Substitutions in an antibody Fv against a mycobacterial secreted protein

The target, a secreted protein from Mycobacterium: MRVSLFLSDAAQADAQSGKVHALGLGWRQCQTPTPPFALVLFLDIDWDETNKQHQLKCQLLTADGDPVVVPGPHGPQRILFEAAAEAGRAPGAIHGTSVRMPLTLNIPAGIPLEPGIYEWRVEVEGYERATAVEAFIVAGGGHPPASCG

The starting Fv: VH: DVQLQESGPSLVKPSQTLSLTCSVTGDSISEKAWSWIRKFPGNRLEYMGYVDYDGYLYYNPSLKSRISITRDTSKNQYYLDLNSVTTEDTATYYCANGKLEYWGQGTLVTVSA VL: DIVLTQSPATLSVTPGNSVSLSCRASQSVQNFLHWYQQKSHESPRLLIKYASTLMSGIPSRFRGRGRGTRFRLSINSVETEDFGMYFCQQSYTRPKTFGGGTKLEIK

This is the structural model for those sequences.
């Protein structure tokens, strides 16, 4: 099991083609509060891992390893998303080859972040080496609102 | 207020494992990341690694596979193991939070035959 | 790894005078550069984060400036409690690295 993670301004996975349509892929610096943006994930699922449900956790951390905590209706809350993913084998699939499953996660605007370095981390339960991180910077000062670059 | 305190032996023989404990009060170690840093004779500081709030690890590549950081959330403690030490590992060892804002007092560990 | 070079290695000053300490990074760290003070038999104390943000409880005579590869820590009207070691530290890339330090001592 392998996972890849990318940051984009917007993205949508196309279930029929198995591809991702993404705008503004690859940004590494962002304003605060954050604009809307999207995470693009690829799970490379090995042959013996198909036809099983896999649990994913995607979370926002500081580069120091602390959770990002924001105000919420029930007090401070973390920025964390959980999902389940399962891939079958397509007709005509070559025995022993991996299956790539695309996933997108659209994040609404408005995450208030102090200046610093942050990372999104995705992990697959039961697969310690199936992790990916993607870092970005929030700089202090008056930057143009509503963009990442 | 967050307080950190290192404990462990002050003398370790070459080739042995250096083992230290950091006791944390005033915060739960399961809520934040926690680091180890060392200061060599001659005032050179080296960041060693951290355990994050979720138990994931980062190790400085300079320490390769010699370093292990673990934690016991029920005791509110985290630990440093450094394997196969040499006299070059003689240093003052500090525990600190992830942002390096709160530091322990430091403990001098001498590696000597 | 990012190398931080501090100069001078030692700075002798009479209390009441002002000083400036230098830190140079081997590559840009943007403003992810922090300053620590360590007095004899004490732990490092964070003075300034993100190049210029003074930590709560640190006297206003301390000031940080810089961005990219060149940073300075200034102390206006040095007081006797200011003598000790000063370290810069970057958090732009892993591993975090420290400068070799500047010793501030009484002239």
């Amino acid at each position: 099991m392998r996972v890849s993670l990318f940051l984009s301004d917007a993205a949508q996975a196309d279930a029929q083609s198995g591809k991702v349509h993404a705008l503004g892929l690859g940004w590494r610096q962002c304003q605060t509060p954050t604009p809307p943006f999207a995470l693009v994930l690829f799970l490379d699922i090995d042959w013996d891992e198909t036809n099983k449900q896999h649990q994913l956790k995607c979370q926002l951390l500081t580069a120091d390893g602390d959770p990002v905590v924001v105000p919420g209706p029930h007090g401070p809350q973390r920025i964390l998303f959980e999902a389940a993913a399962e891939a079958g084998r397509a007709p005509g699939a070559i025995h022993g080859t991996s299956v790539r499953m695309p996933l997108t996660l659209n994040i609404p605007a408005g995450i208030p972040l102090e200046p610093g370095i942050y990372e999104w981390r995705v992990e697959v339960e039961g697969y310690e080496r199936a992790t990916a991180v993607e870092a970005f910077i929030v700089a202090g000062g008056g930057h143009p609102p509503a963009s990442c670059g | 207020d967050v307080q950190l305190q290192e404990s462990g032996p002050s003398l370790v023989k070459p080739s042995q494992t250096l083992s230290l404990t950091c006791s944390v009060t005033g915060d739960s170690i399961s809520e934040k990341a926690w680091s180890w840093i060392r200061k060599f004779p001659g005032n050179r500081l080296e960041y060693m690694g951290y355990v994050d709030y979720d138990g994931y690890l980062y190790y400085n590549p300079s320490l390769k596979s010699r370093i292990s950081i673990t934690r016991d959330t029920s005791k509110n403690q985290y630990y440093l193991d450094l394997n196969s030490v040499t006299t070059e590992d003689t240093a003052t060892y500090y525990c600190a939070n992830g942002k390096l804002e709160y530091w322990g007092q430091g403990t001098l560990v001498t590696v000597s035959a | 790894d990012i190398v931080l070079t501090q100069s001078p290695a030692t700075l002798s000053v009479t209390p009441g005078n002002s000083v400036s300490l230098s830190c140079r990074a081997s590559q840009s760290v943007q403003n992810f550069l922090h300053w620590y003070q360590q007095k004899s038999h004490e732990s490092p104390r964070l003075l300034i984060k993100y190049a210029s943000t003074l930590m709560s409880g640190i006297p206003s005579r301390f000031r940080g400036r810089g961005r990219g590869t060149r940073f300075r820590l200034s102390i206006n009207s040095v007081e006797t409690e200011d003598f000790g070691m000063y370290f810069c530290q970057q958090s732009y890339t892993r591993p975090k690295t420290f400068g070799g330090g500047t010793k501030l001592e009484i002239k």

Antibody residues are labelled heavy or light, and unlabelled residues belong to the target. Numbering is sequential along each chain. The heavy chain meets the loop from D64 to P67 and strand residues including K57, Q59, R78, R121 and E123. The light chain reaches A63, D64, E119 and a nonpolar patch around P115, I117 and I137.

All structures and binding effects here are a computer model's estimates, not measurements. Each round is compared with the baseline, the best design so far.

1. Is light Q30M favourable for binding? Prediction: Yes, and it joins the baseline. Glutamine only grazes I137, whereas methionine rests against it, although light Y50 loses its packing with G116. A flexible, nonpolar side chain probably suits the isoleucine better than a polar amide does.

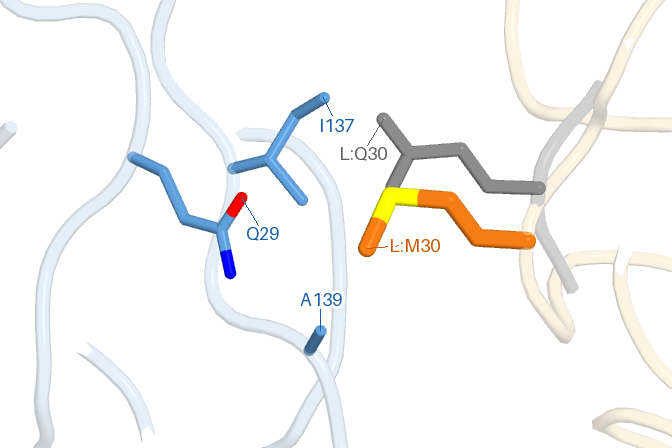
Light Q30M near Q29, I137 and A139, with the old side chain gray, the new one orange and target residues blue. Throughout, dashed lines are the polar contacts of just the one model drawn; the text counts only contacts that most of the models share.

2. What does heavy A33P do to binding? Prediction: It weakens binding greatly, so alanine stays. Alanine sits against G65 and hydrogen-bonds through its backbone to D66. The variant cannot be placed reliably on the target, perhaps because proline restricts the backbone and has no amide hydrogen to donate.

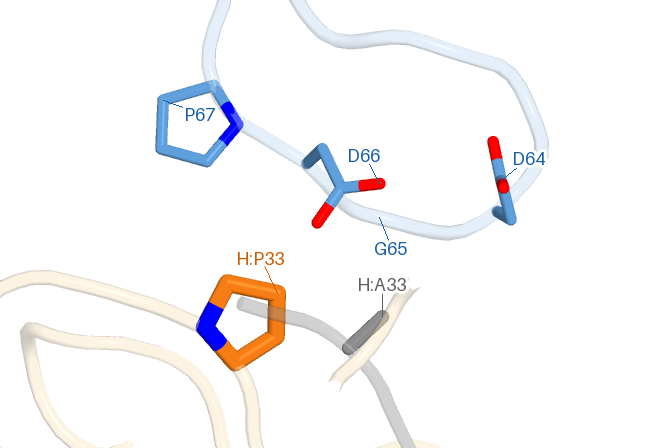
Heavy A33P with D64, G65, D66 and P67.

3. Where does heavy D54G/Y56N stand against the baseline? Prediction: Far behind, and it is dropped. Heavy D54 forms a salt bridge with K57 and a hydrogen bond to Q59, while heavy Y56 lies against R121 and E123 and hydrogen-bonds to the latter. No dependable complex emerges. Smaller replacements probably give up these contacts, but neither substitution can be blamed alone.

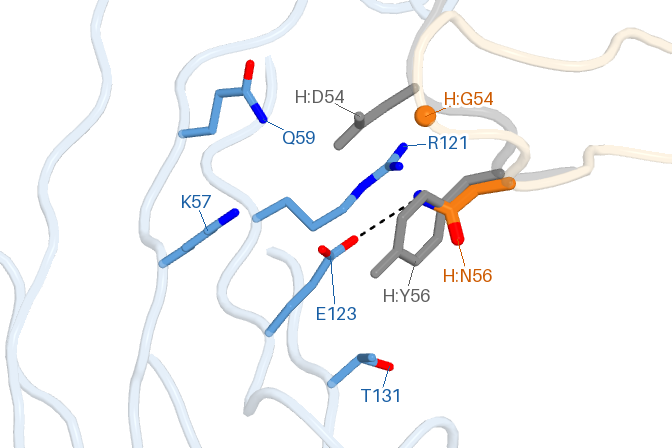
Heavy D54G/Y56N with K57, Q59, R121 and E123.

4. Is heavy K99G/light K96Y a favourable change? Prediction: No, it is strongly unfavourable, and both lysines stay. Light K96 forms a salt bridge with D64, while heavy K99 brushes D64 and D66. The variant's placement is uncertain, plausibly because two positive charges vanish beside an acidic loop.

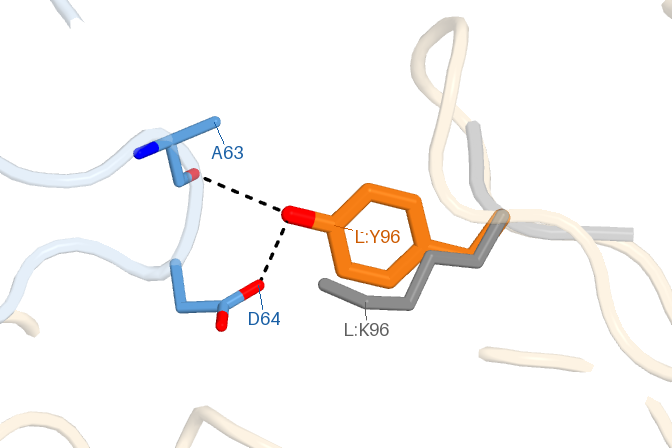
Light K96Y with A63 and D64.

5. How does light Y50R affect binding? Prediction: It strengthens binding greatly and is carried forward. Tyrosine hydrogen-bonds to the backbone of P115, whereas arginine packs against that residue. This exchange hardly explains so large a gain. Attraction to neighbouring E114 may contribute, though no salt bridge appears in this model.

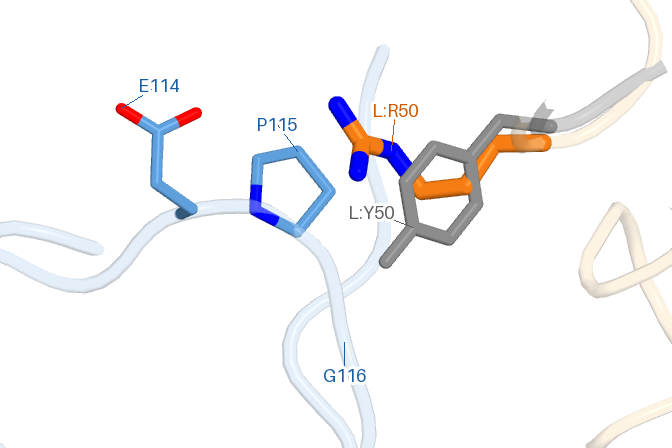
Light Y50R with E114, P115 and G116.

6. How does heavy E31W compare with the baseline? Prediction: About level, so it is not kept. A salt bridge with R78 gives way to tryptophan packing against the same residue. Aromatic rings pair well with arginine, so one interaction may compensate for the other.

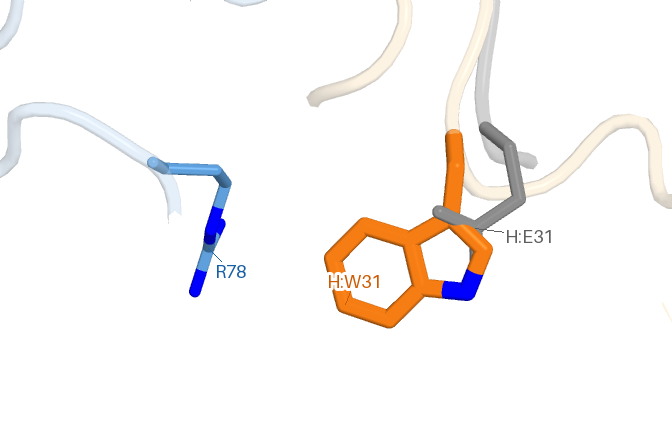
Heavy E31W with R78.

7. Does light S91A favour binding? Prediction: It is neutral, and serine stays. Both side chains only skim I117, suggesting that the hydroxyl contributes little to the interface.

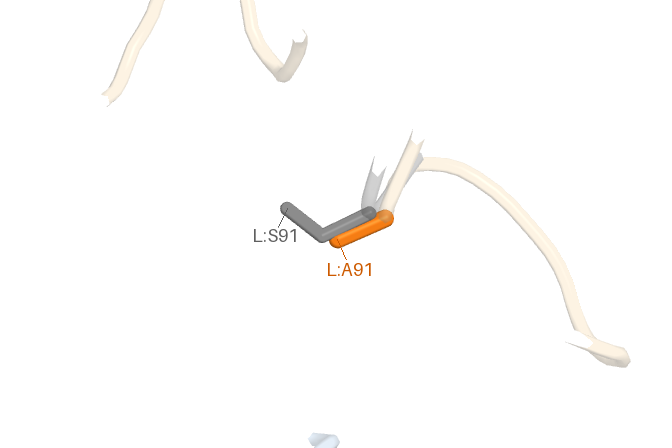
Light S91A, with no target residue close enough to draw.

8. What does heavy S30T/light N31M do to binding? Prediction: It strengthens binding, and both substitutions enter the baseline. Light N31 has no steady contact, but methionine reaches A139. Heavy position 30 remains at the fringe of R78. Elsewhere, light R50 gains a salt bridge with E114 and light Y92 gains packing against I117. The contacts point towards a better light-chain fit, though neither substitution is tested alone.

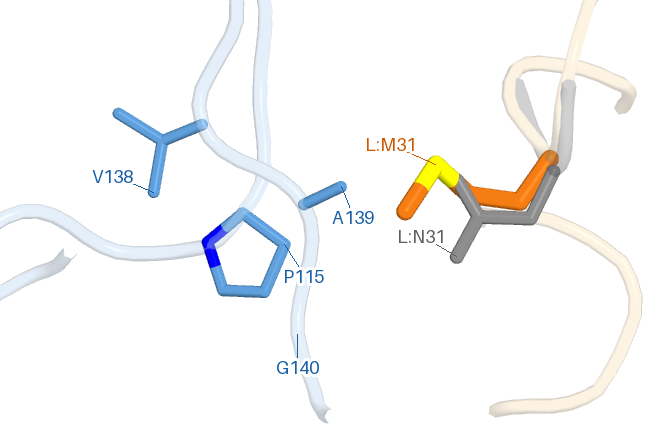
Light N31M with P115, V138, A139 and G140.

9. Where does heavy Y53I stand relative to the baseline? Prediction: Behind, so tyrosine stays. Tyrosine lies against Q59, L61, P67 and R78, hydrogen-bonds to Q59 and shares a backbone hydrogen bond with G65. Isoleucine retains only P67, presumably because it is shorter and lacks a hydroxyl. Meanwhile, light K49 gains a salt bridge with E114, and light Y92 loses its packing against I117.

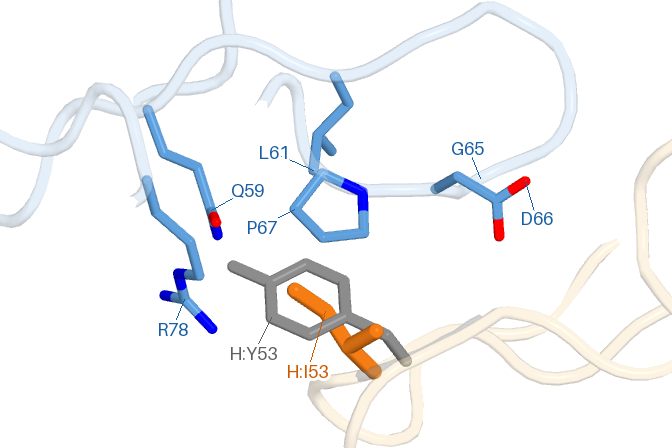
Heavy Y53I with Q59, L61, G65, P67 and R78.

10. Is heavy G98D/K99E favourable? Prediction: No, it is very unfavourable and is discarded. Heavy G98 lies at the edge of D64, and heavy K99 packs against it. The variant has no trustworthy placement, and repulsion between two new carboxylates and the acidic loop is a likely reason.

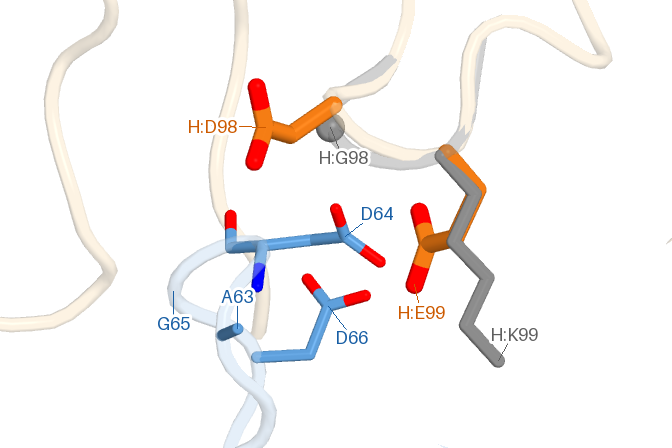
Heavy G98D/K99E laid onto the earlier design's pose, with A63, D64, G65 and D66.

11. What does light S91A do to binding in the current baseline? Prediction: Nothing notable, and the baseline stands. Contact with I117 is again marginal with either side chain.

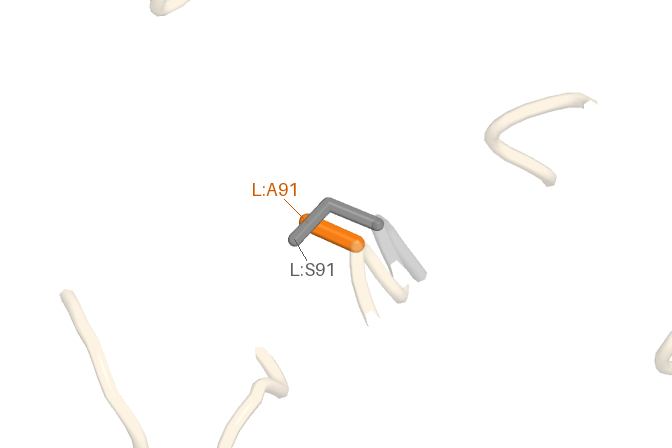
Light S91A, with no target residue near enough to show.

12. Where does heavy T30L/A33M/Y56E fall against the baseline? Prediction: Far behind, and none of it is kept. Heavy T30 scarcely meets R78, but heavy A33 engages G65 and D66, and heavy Y56 engages R121 and E123. The variant's contacts cannot be read reliably. Methionine might crowd the loop, or glutamate might repel E123, but the effects are not separated.

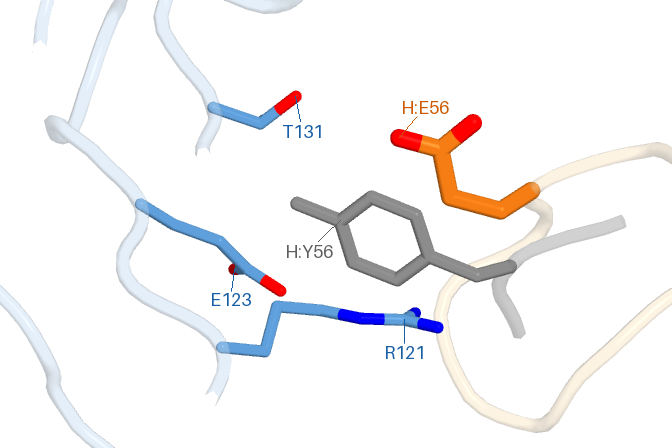
Heavy Y56E with R121, E123 and T131.

13. Is heavy K32W/heavy Y50H/light V29I favourable for binding? Prediction: Yes, and all three join the baseline. Tryptophan packs against D66, which lysine only brushes. Histidine trades tyrosine's packing against D64 for glancing contact with A63 and D64, while light position 29 has no steady contact either way. Heavy Y56 loses its packing and hydrogen bond with E123, and heavy K99 its packing with D64. Tryptophan's broad ring may offset these losses, but the contacts do not settle the cause.

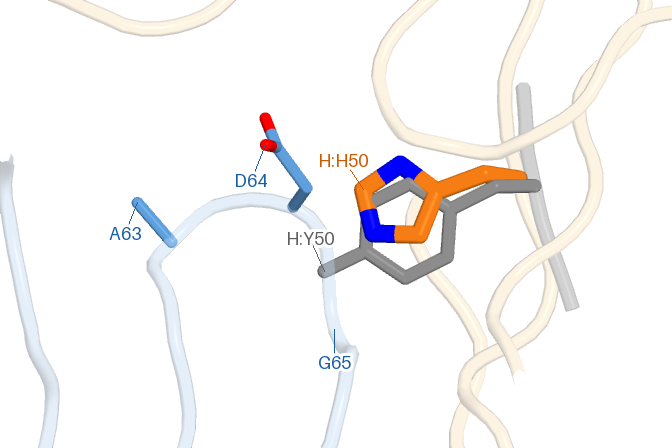
Heavy Y50H with A63, D64 and G65.

14. What effect does heavy Y56R have? Prediction: Binding holds steady, and tyrosine stays. Tyrosine now rests against R121 and T131. Arginine packs against R121 and E123 and forms a salt bridge with E123, but brings its positive charge close to R121. Heavy D54 also loses its bridge with K57, so gains and costs may cancel.

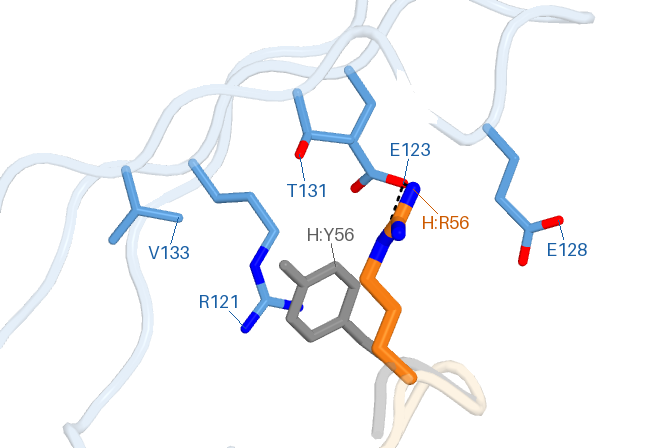
Heavy Y56R with R121, E123 and T131.

15. How does light L33V/S91A stand against the baseline? Prediction: Roughly level, so it is not adopted. Light position 33 makes no steady target contact before or after, and light position 91 still just grazes I117.

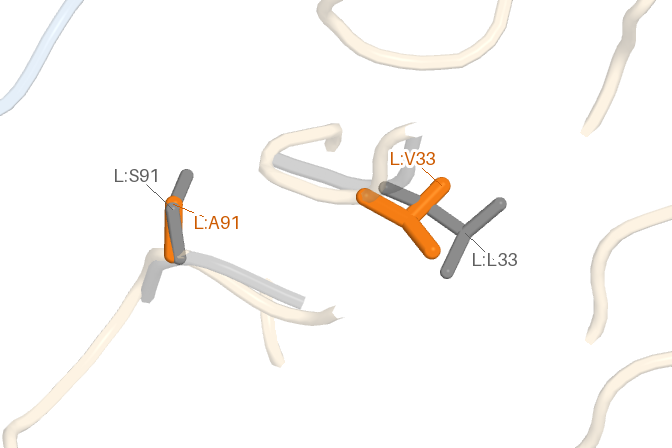
Light L33V/S91A, with no target residue close enough to appear.

16. Is light R94E a favourable substitution? Prediction: No, it is highly unfavourable, and arginine stays. Arginine hydrogen-bonds to the backbone of A63 and forms a salt bridge with E119. Glutamate yields no convincing complex, probably because it cannot donate that hydrogen bond and would repel E119.

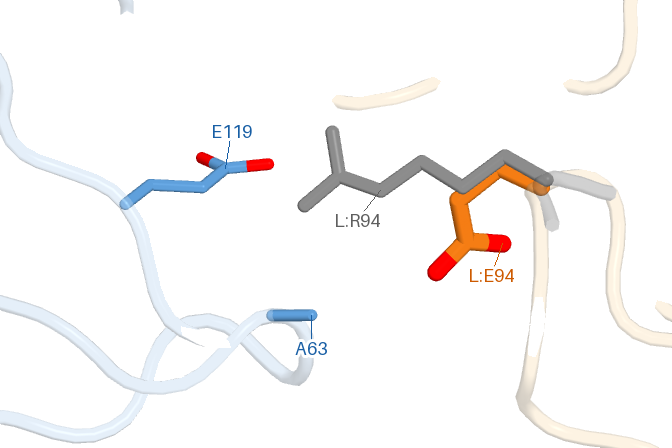
Light R94E laid onto the earlier design's pose, with A63 and E119.

17. What does heavy D54Y/heavy G98L/light R50Y do to binding? Prediction: It weakens binding sharply and is rejected. Heavy D54, though close to the like-charged E123, bridges K57 and R121 and hydrogen-bonds to Q59. Heavy G98 skirts D64, and light R50 pairs with E114 and rests against P115. The variant cannot be positioned with confidence. It undoes the substitution from round 5, and lost salt bridges or added bulk in the heavy chain may also hurt.

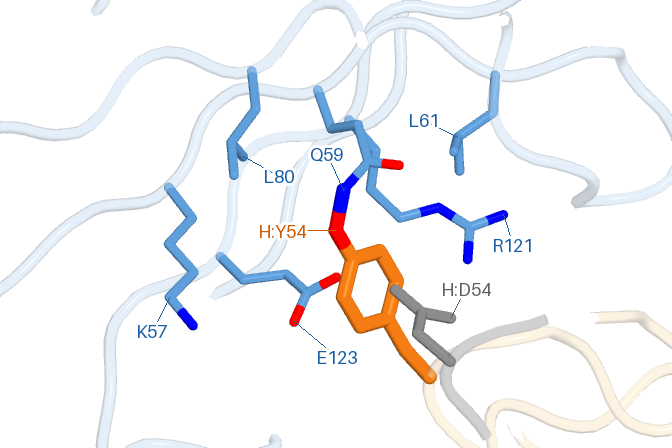
Heavy D54Y with K57, Q59, R121 and E123.

The best design carries heavy S30T/K32W/Y50H and light V29I/Q30M/N31M/Y50R. Its interface is confidently modelled, and it is predicted to bind far better than the starting Fv.

Its sequence: VH: DVQLQESGPSLVKPSQTLSLTCSVTGDSITEWAWSWIRKFPGNRLEYMGHVDYDGYLYYNPSLKSRISITRDTSKNQYYLDLNSVTTEDTATYYCANGKLEYWGQGTLVTVSA VL: DIVLTQSPATLSVTPGNSVSLSCRASQSIMMFLHWYQQKSHESPRLLIKRASTLMSGIPSRFRGRGRGTRFRLSINSVETEDFGMYFCQQSYTRPKTFGGGTKLEIK

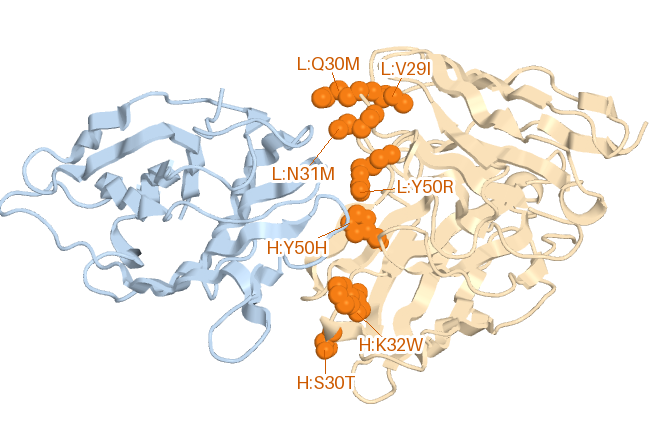
The whole final complex, with the target pale blue, the binder pale orange and side chains that differ from the start as orange spheres.

On the light chain, the predictions favour nonpolar side chains over the patch spanning I117, I137 and A139, supplied by light M30, M31, F32 and Y92. They also favour positive charges facing the target's acids: light R50 at E114, light R94 at E119 and light K96 at D64.

On the heavy chain, they favour small heavy A33 against G65 and D66, aromatic heavy Y53 across Q59, L61, P67 and R78, and possibly bulky heavy W32 at D66. Acidic heavy D52 and D54 pair with R121, and the latter also with K57. Heavy D52 is never varied, however, and heavy D54 and light K96 change only alongside other residues. Heavy position 31 accepts glutamate or tryptophan, heavy 56 tyrosine or arginine, and light 91 serine or alanine.

The predictions argue against proline at heavy 33, isoleucine in place of heavy Y53, removing the lysines beside D64, and placing acidic side chains opposite D64 or E119.